Mutating an antibody Fv against a bacterial ATP-dependent zinc protease

The target is a bacterial ATP-dependent zinc protease, possibly a single domain of it: MKTGRTGKRREPLVVGWREWVGLPDLGIERIKAKMDTGARTSALHVEGLQFKEVSGLTIVSFRVLPIQRRKQPQISCEARLLDRRTIKSSSGHAALRPIIRTSLKLGPEILEIELSLVSRDQMGFRLLIGRQAMHRPFLVDPTRSYQLA

The starting Fv has a heavy chain (HC) and a light chain (LC), each numbered sequentially: VH: DVQLQESGPSLVKPSQTLSLTCSVTGDLVLIYRWSWIRKFPGNRLEYMGYVFGRDRTNYNPSLKSRISITRDTSKNQYYLDLNSVTTEDTATYYCANLIRSYWGQGTLVTVSA VL: DIVLTQSPATLSVTPGNSVSLSCRASQSIYSFLHWYQQKSHESPRLLIKAASTLVSGIPSRFSGSGSGTDFTLSINSVETEDFGMYFCQQYLTWPTTFGGGTKLEIK

Structure prediction before any mutation:
């Protein structure tokens, strides 16, 4: 038995297969997300992706369209580039995607996640939450939606 | 290592504007949301508001139109302006980023004739 | 606005004893509650997030419990460095609000 935080182990947080979530470091209070246990890396659909150097750091600027199937509103976001990674698309083509580190608000939980930025909306959702973001015990209930307040 | 430091006057007269500066080192004011929080005598805390992105703001309704939070990304600073102060505005003022758990040391501002 | 009522206002304790601090919300906030500690001449420090999750680096003698409207911060075997103010914060609805605080002091 590990000697870590044995008295602090929590019951798994049960989430629906889709949830309303927040990206507070990006100024997005509410966006639909799919819990995508089949993907490792989380992905966010963005538009107008641009890069600039500020004080020796690379800053990624982009817009997010938080309402599915609508072009408005558009939320302008800026984040520090963490990395660039090659990720295969659903078509089998590998693409180099910018990665940012940001905060995810999932119900009362605020988690640090890595988030790949995707210019084409091929996901059906603006935001997909992959397995790396679920490092706290979570259970995904595929029969329920929007279980978090 | 991220540090936030408040600066500005410690005494302001009623009806004047209270103006404070937060200087940030170790992270960029250009990104994230940056807020002001105050603690009144008697230990009541009030979240005053924040600035984010391209000067988007959200203010506590209790402050109505008296509050303005702005930033200067070239100096890596952000600012509080609180208009028309009264003695009820006497408090310790903190700059903060609650998501990242950054807090300044706090600065006491007394509003007195 | 959601009002958070903390009790007692002051709690006197001998080091080594255990204490519990209460925070009650004026309406259900589910588990959208943080606990902070503020020692004299210091900034607030986050102790417990989401009602019950201990922040990394915080001693395990601190724990949080509760949901809905009633929340408790527990300190098992209080140490001398634990004296100071404790605040709860709700973050379910804007504007975020804080409780009035509990002063933990040496008996």
């Amino acid at each position: 038995m590990k000697t870590g935080r044995t008295g602090k182990r929590r019951e798994p947080l049960v989430v629906g297969w889709r949830e309303w979530v927040g990206l507070p470091d990006l100024g997005i209070e509410r966006i639909k997300a799919k819990m995508d246990t089949g993907a490792r890396t989380s992905a966010l659909h963005v538009e107008g992706l641009q890069f600039k150097e500020v004080s020796g750091l690379t800053i990624v600027s982009f817009r997010v369209l938080p309402i599915q199937r609508r072009k408005q509103p558009q939320i302008s976001c800026e984040a520090r580039l963490l990395d660039r990674r090659t990720i295969k698309s659903s078509s089998g083509h590998a693409a180099l995607r910018p990665i940012i580190r940001t905060s995810l608000k999932l119900g009362p939980e605020i988690l640090e996640i890595e988030l790949s930025l995707v210019s084409r909306d091929q996901m059906g959702f603006r935001l997909l939450i992959g397995r790396q973001a679920m490092h706290r015990p979570f259970l995904v209930d595929p029969t329920r939606s929007y279980q978090l307040a | 290592d991220v540090q936030l430091q408040e600066s500005g006057p410690s005494l302001v007269k009623p009806s004047q504007t209270l103006s404070l500066t937060c200087s940030v080192t170790g992270d960029l004011v250009l990104i994230y949301r940056w807020s002001w929080i105050r603690k009144f005598p008697g230990n009541r805390l009030e979240y005053m508001g924040y600035v984010f992105g391209r000067d988007r703001t959200n203010y506590n309704p209790s402050l109505k139109s008296r509050i303005s939070i702005t930033r200067d990304t070239s100096k890596n600073q952000y600012y509080l302006d609180l208009n028309s102060v009264t003695t009820e505005d006497t408090a310790t003022y903190y700059c903060a980023n609650l998501i990242r758990s950054y807090w300044g040391q706090g600065t006491l501002v007394t509003v007195s004739a | 606005d959601i009002v958070l009522t903390q009790s007692p206002a002051t709690l006197s304790v001998t080091p080594g004893n255990s204490v519990s601090l209460s925070c009650r919300a004026s309406q259900s906030i589910y588990s959208f509650l943080h606990w902070y500690q503020q020692k004299s001449h210091e900034s607030p420090r986050l102790l417990i997030k989401a009602a019950s999750t201990l922040v990394s680096g915080i001693p395990s003698r601190f724990s949080g419990s509760g949901s809905g409207t009633d929340f408790t911060l527990s300190i098992n075997s209080v140490e001398t460095e634990d004296f100071g103010m404790y605040f709860c914060q709700q973050y379910l609805t804007w504007p975020t609000t804080f409780g009035g605080g509990t002063k933990l002091e040496i008996k």

All structures and binding changes described here are computed predictions, not experimental observations.

Q: Round 1 changes HC L to N at position 30 (CDR-H1) and LC F to R at position 32 (CDR-L1). How does the variant compare with the starting template?

A: It is expected to be a much weaker binder and is dropped. HC L30 rests against target I59 and E78, whereas asparagine only grazes V54 and E78. LC F32 lies against target K105, G107, P108 and A149. Arginine hydrogen-bonds to the backbone there but puts a positive charge near K105. Repulsion and lost packing may both contribute.

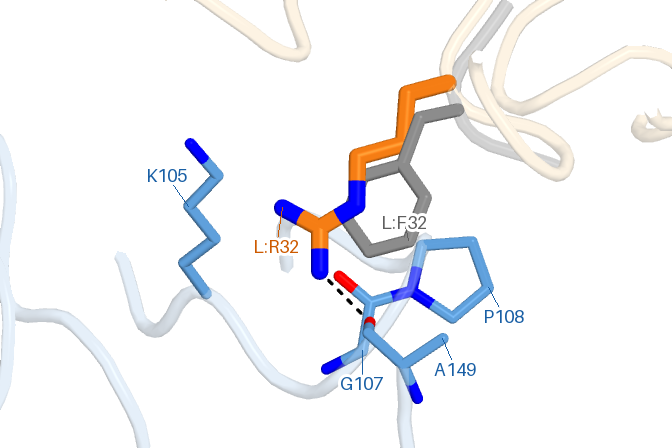
LC F to R at position 32, with the old side chain gray, the new one orange, and target K105, G107, P108 and A149 blue. These views use one predicted model apiece and draw its polar contacts as dashes; only those that persist from model to model count as bonds in the text.

Q: What does LC F to Y at position 32 do in round 2?

A: A stronger binder is expected, and it becomes the template. Tyrosine keeps the ring's contacts and adds a hydrogen bond to the backbone of target A149, the likely source of the gain.

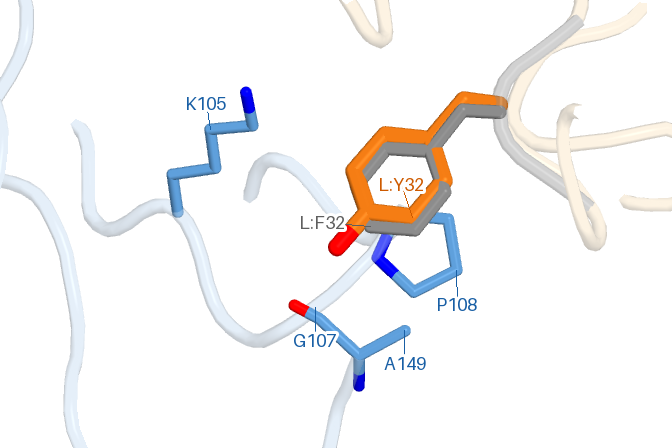
LC F to Y at position 32, beside target K105, G107, P108 and A149.

Q: Round 3 combines HC L to Y at position 30 with HC R to Y at position 100 (CDR-H3). What follows?

A: This is expected to be a far weaker binder, so the template stays. In the template, HC L30 contacts target I59 and E78, and HC R100 forms salt bridges with target D25 and E112. The variant cannot be placed reliably, so its contacts are unknown, but neutral tyrosine could not keep those bridges.

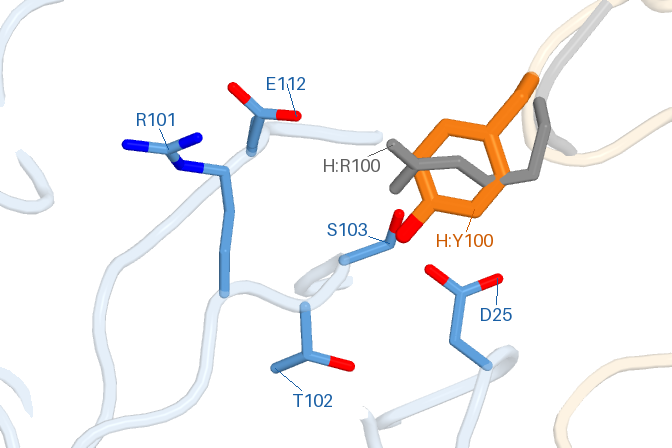
HC R to Y at position 100, overlaid on the earlier pose near target D25, S103 and E112.

Q: In round 4, what comes of HC Y to G at position 32 (CDR-H1) with HC R to N at position 54 (CDR-H2)?

A: The pair is expected to give a stronger binder, and both mutations join the template. HC Y32 leans on target D25, while glycine makes a backbone-to-backbone hydrogen bond with it, perhaps because the loop can approach more closely. HC N54 gives up a salt bridge with target E78 and only brushes S76 and E78. Elsewhere, HC R56 gains a hydrogen bond to the target G27 backbone, and LC T53 loses one to target E109. Neither mutation can be credited alone.

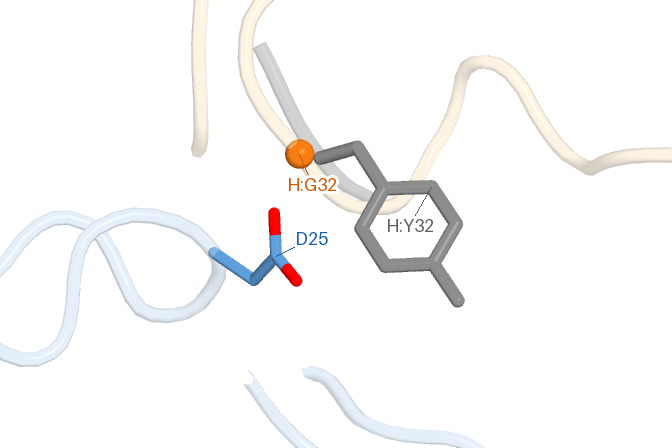
HC Y to G at position 32, beside target D25.

Q: Round 5 tries HC R to K at position 100 and LC S to A at position 31 (CDR-L1). What is the effect?

A: A much weaker binder is expected, and neither is kept. The template pairs HC R100 with target D25 and sets LC S31 against target P108, but the variant has no dependable placement. Keeping the positive charge seems insufficient, although the LC mutation could also be responsible.

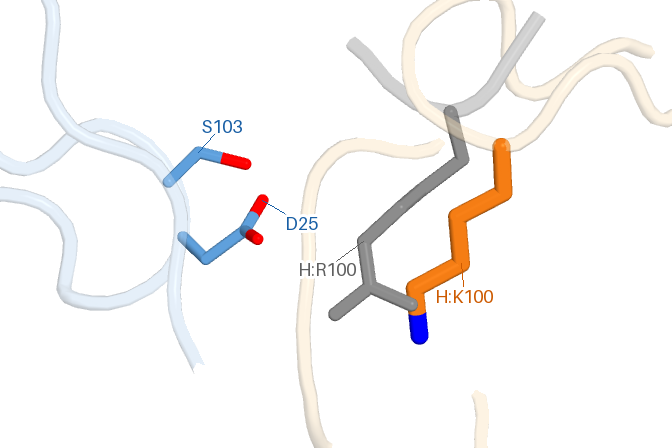
HC R to K at position 100, near target D25 and S103.

Q: How does round 6 fare, with HC G to S at position 32 and LC Y to F at position 32?

A: It is expected to be a far weaker binder and is set aside. The Fv shifts on the target. HC S32 loses the backbone bond to target D25, LC F32 has no lasting contact where tyrosine gripped target K105, G107, P108 and A149, and HC I99 leaves target I110. The lost hydrogen bonds may have helped fix the orientation.

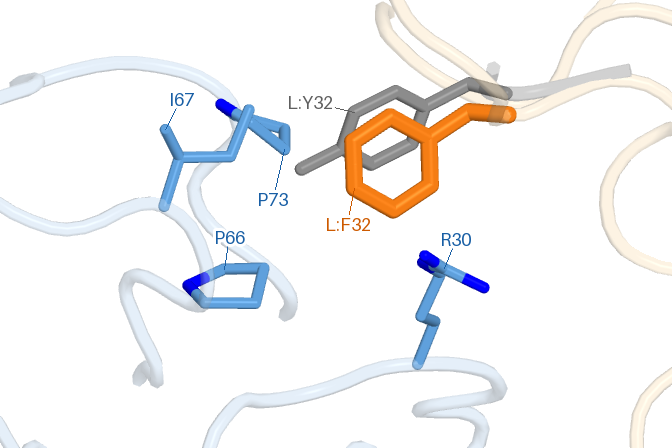
LC Y to F at position 32, with the old binder overlaid on the new pose near target R30, P66, I67 and P73.

Q: Round 7 makes HC L to I at position 30 and HC I to F at position 31, both in CDR-H1. What results?

A: The variant is expected to be a weaker binder, leaving the template unchanged. HC I30 keeps target E78 but loses I59, which HC F31 picks up while retaining E78, A79 and R80. HC R33 gains a hydrogen bond to the target P24 backbone, but those from HC G32 to target D25 and HC R56 to target G27 disappear. The reshaped side chains may displace their neighbours.

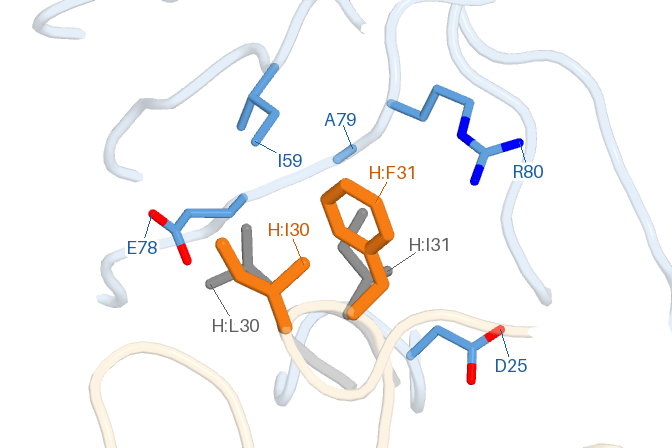
HC L to I at position 30 and I to F at position 31, with target D25, I59, E78, A79 and R80.

Q: What about HC I to M at position 31 in round 8?

A: A weaker binder is expected, so isoleucine stays. Methionine keeps target A79 and R80 but loses E78. The branched, less flexible isoleucine probably fits this surface better.

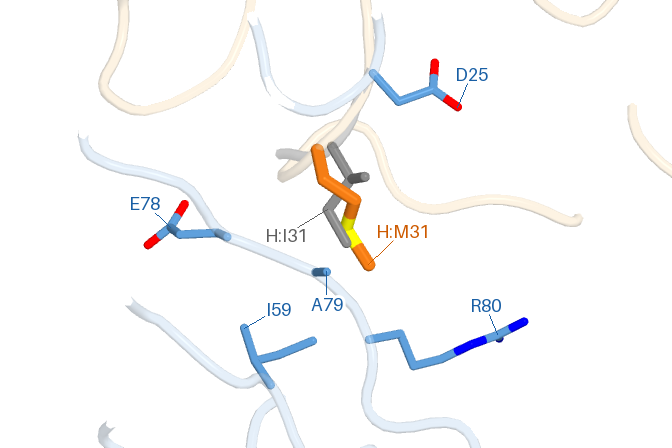
HC I to M at position 31, near target E78, A79 and R80.

Q: Round 9 tests HC I to R at position 31. What happens?

A: This variant is expected to be a much weaker binder and is discarded. No trustworthy pose emerges to compare with isoleucine's contacts at target E78, A79 and R80. A long, charged side chain may be hard to accommodate near R80.

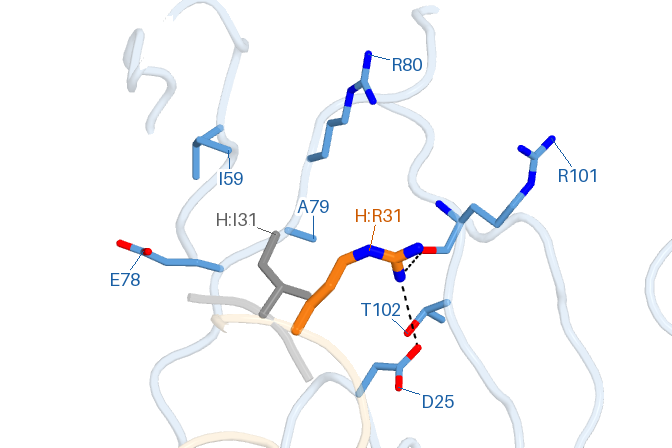
HC I to R at position 31, near target E78, A79, R80 and R101.

Q: In round 10, how does LC Y to M at position 30 (CDR-L1) compare?

A: It is expected to bind about as well, and the template is retained. Both side chains lie against target A149, suggesting that this contact needs no aromatic ring.

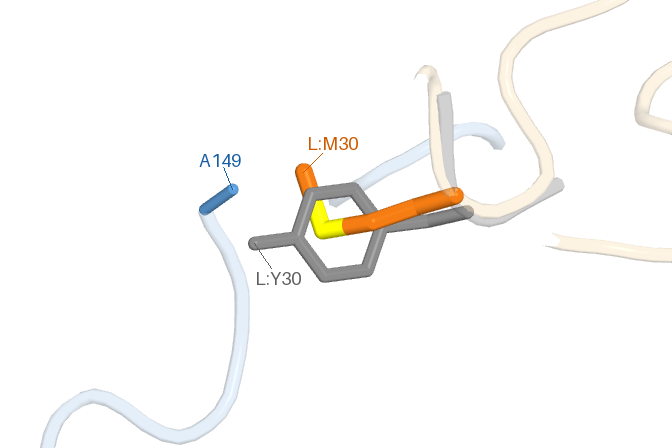
LC Y to M at position 30, beside target A149.

Q: Round 11 pairs HC R to Y at position 100 with LC S to T at position 31. What is the outcome?

A: A far weaker binder is expected, and both are dropped. The template's contacts, HC R100 with target D25 and LC S31 with target P108, give way to an uncertain pose. Every replacement of HC R100 so far ends this way, which implicates the arginine, though each comes with a second mutation.

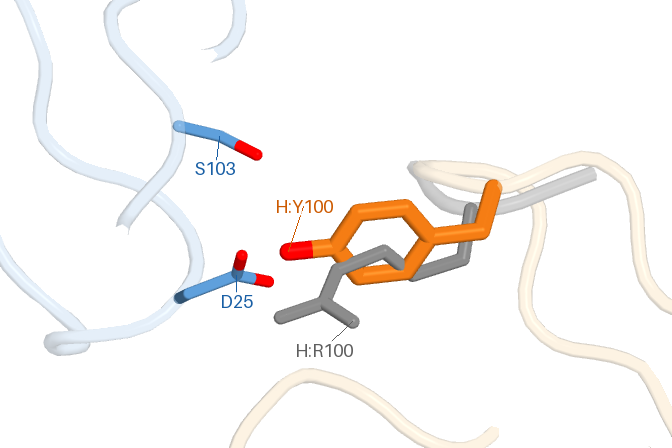
HC R to Y at position 100, overlaid on the earlier pose near target D25 and S103.

Q: What do HC G to K at position 32 and HC R to Q at position 56 (CDR-H2) do in round 12?

A: They are expected to make a weaker binder and are not adopted. HC K32 touches target D25 without glycine's backbone bond, and HC Q56 bonds to the backbone of target S76 instead of G27. HC I31 loses target R80. New contacts from HC R33 to target P24 and from HC N54 to target S76 and E78 apparently do not compensate.

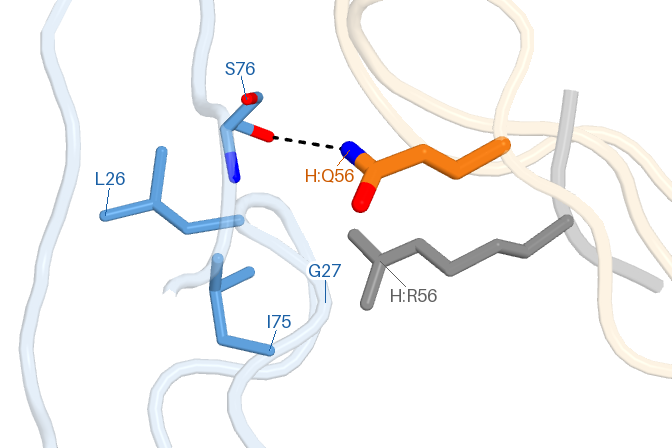
HC R to Q at position 56, near target L26, G27, I75 and S76.

Q: Round 13 makes HC R to Q at position 56 alone. How does it fare?

A: It is expected to be a weaker binder, so arginine remains. Glutamine loses the bond to target G27 and only skims S76, perhaps for lack of reach. HC G32 also loses its bond to target D25, although HC R33 gains one to target P24 and HC N54 settles against target S76.

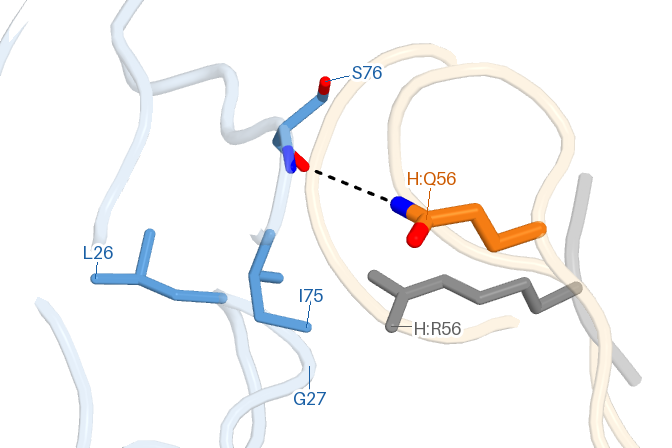
HC R to Q at position 56, with target L26, G27, I75 and S76.

Q: In round 14, what comes of HC R to Y at position 33 (CDR-H1)?

A: A weaker binder is expected, and the template stands. Tyrosine keeps the contact with target P24 but loses the salt bridge with E29, and the bond from HC G32 to target D25 also goes. These losses seem to outweigh new contacts from HC F52 to target D25 and L26 and from LC T53 to target E109.

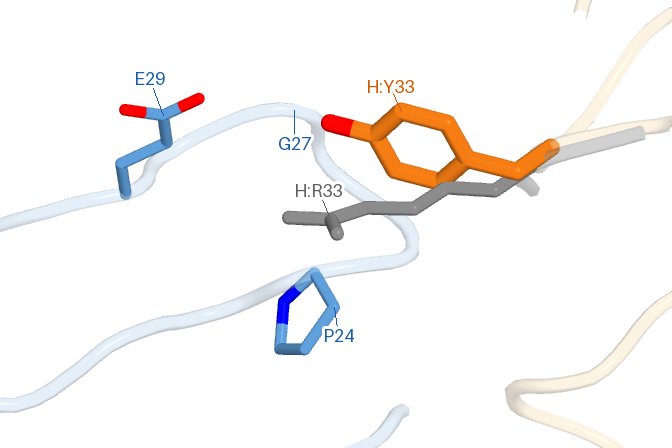
HC R to Y at position 33, near target P24, G27 and E29.

The best design, expected to be a stronger binder than the start, carries LC F to Y at position 32, HC Y to G at position 32 and HC R to N at position 54: VH: DVQLQESGPSLVKPSQTLSLTCSVTGDLVLIGRWSWIRKFPGNRLEYMGYVFGNDRTNYNPSLKSRISITRDTSKNQYYLDLNSVTTEDTATYYCANLIRSYWGQGTLVTVSA VL: DIVLTQSPATLSVTPGNSVSLSCRASQSIYSYLHWYQQKSHESPRLLIKAASTLVSGIPSRFSGSGSGTDFTLSINSVETEDFGMYFCQQYLTWPTTFGGGTKLEIK

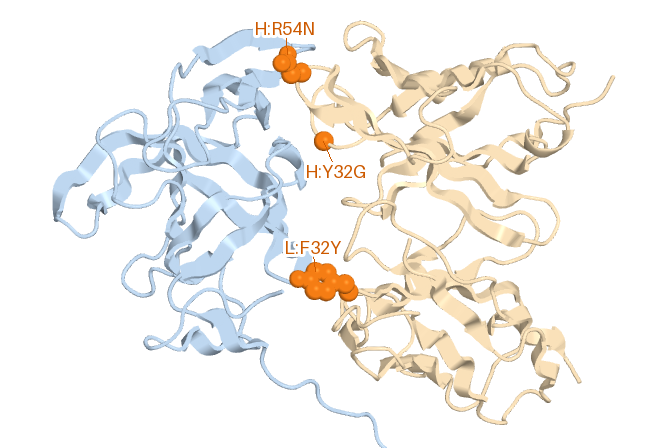
The final complex, with the target pale blue, the binder pale orange and the mutated side chains as orange spheres.

The predictions favor hydrogen bonds to the target's backbone: from LC Y32 to A149, LC Y91 to P108, HC G32 to D25 and HC R56 to G27. They also favor arginine at HC 33 and probably HC 100, facing target E29 and D25. Against target I59 and E78 to R80, they favor aliphatic packing by isoleucine at HC 31 and, less certainly, leucine at HC 30. LC 30 accepts tyrosine or methionine, and the salt bridge from HC 54 appears dispensable.

They argue against longer or charged side chains at HC 31 and, from paired mutations only, against a side chain at HC 32 or a positive charge near target K105. In these predictions, contacts gained elsewhere do not make up for mutations that break the backbone bond to target D25.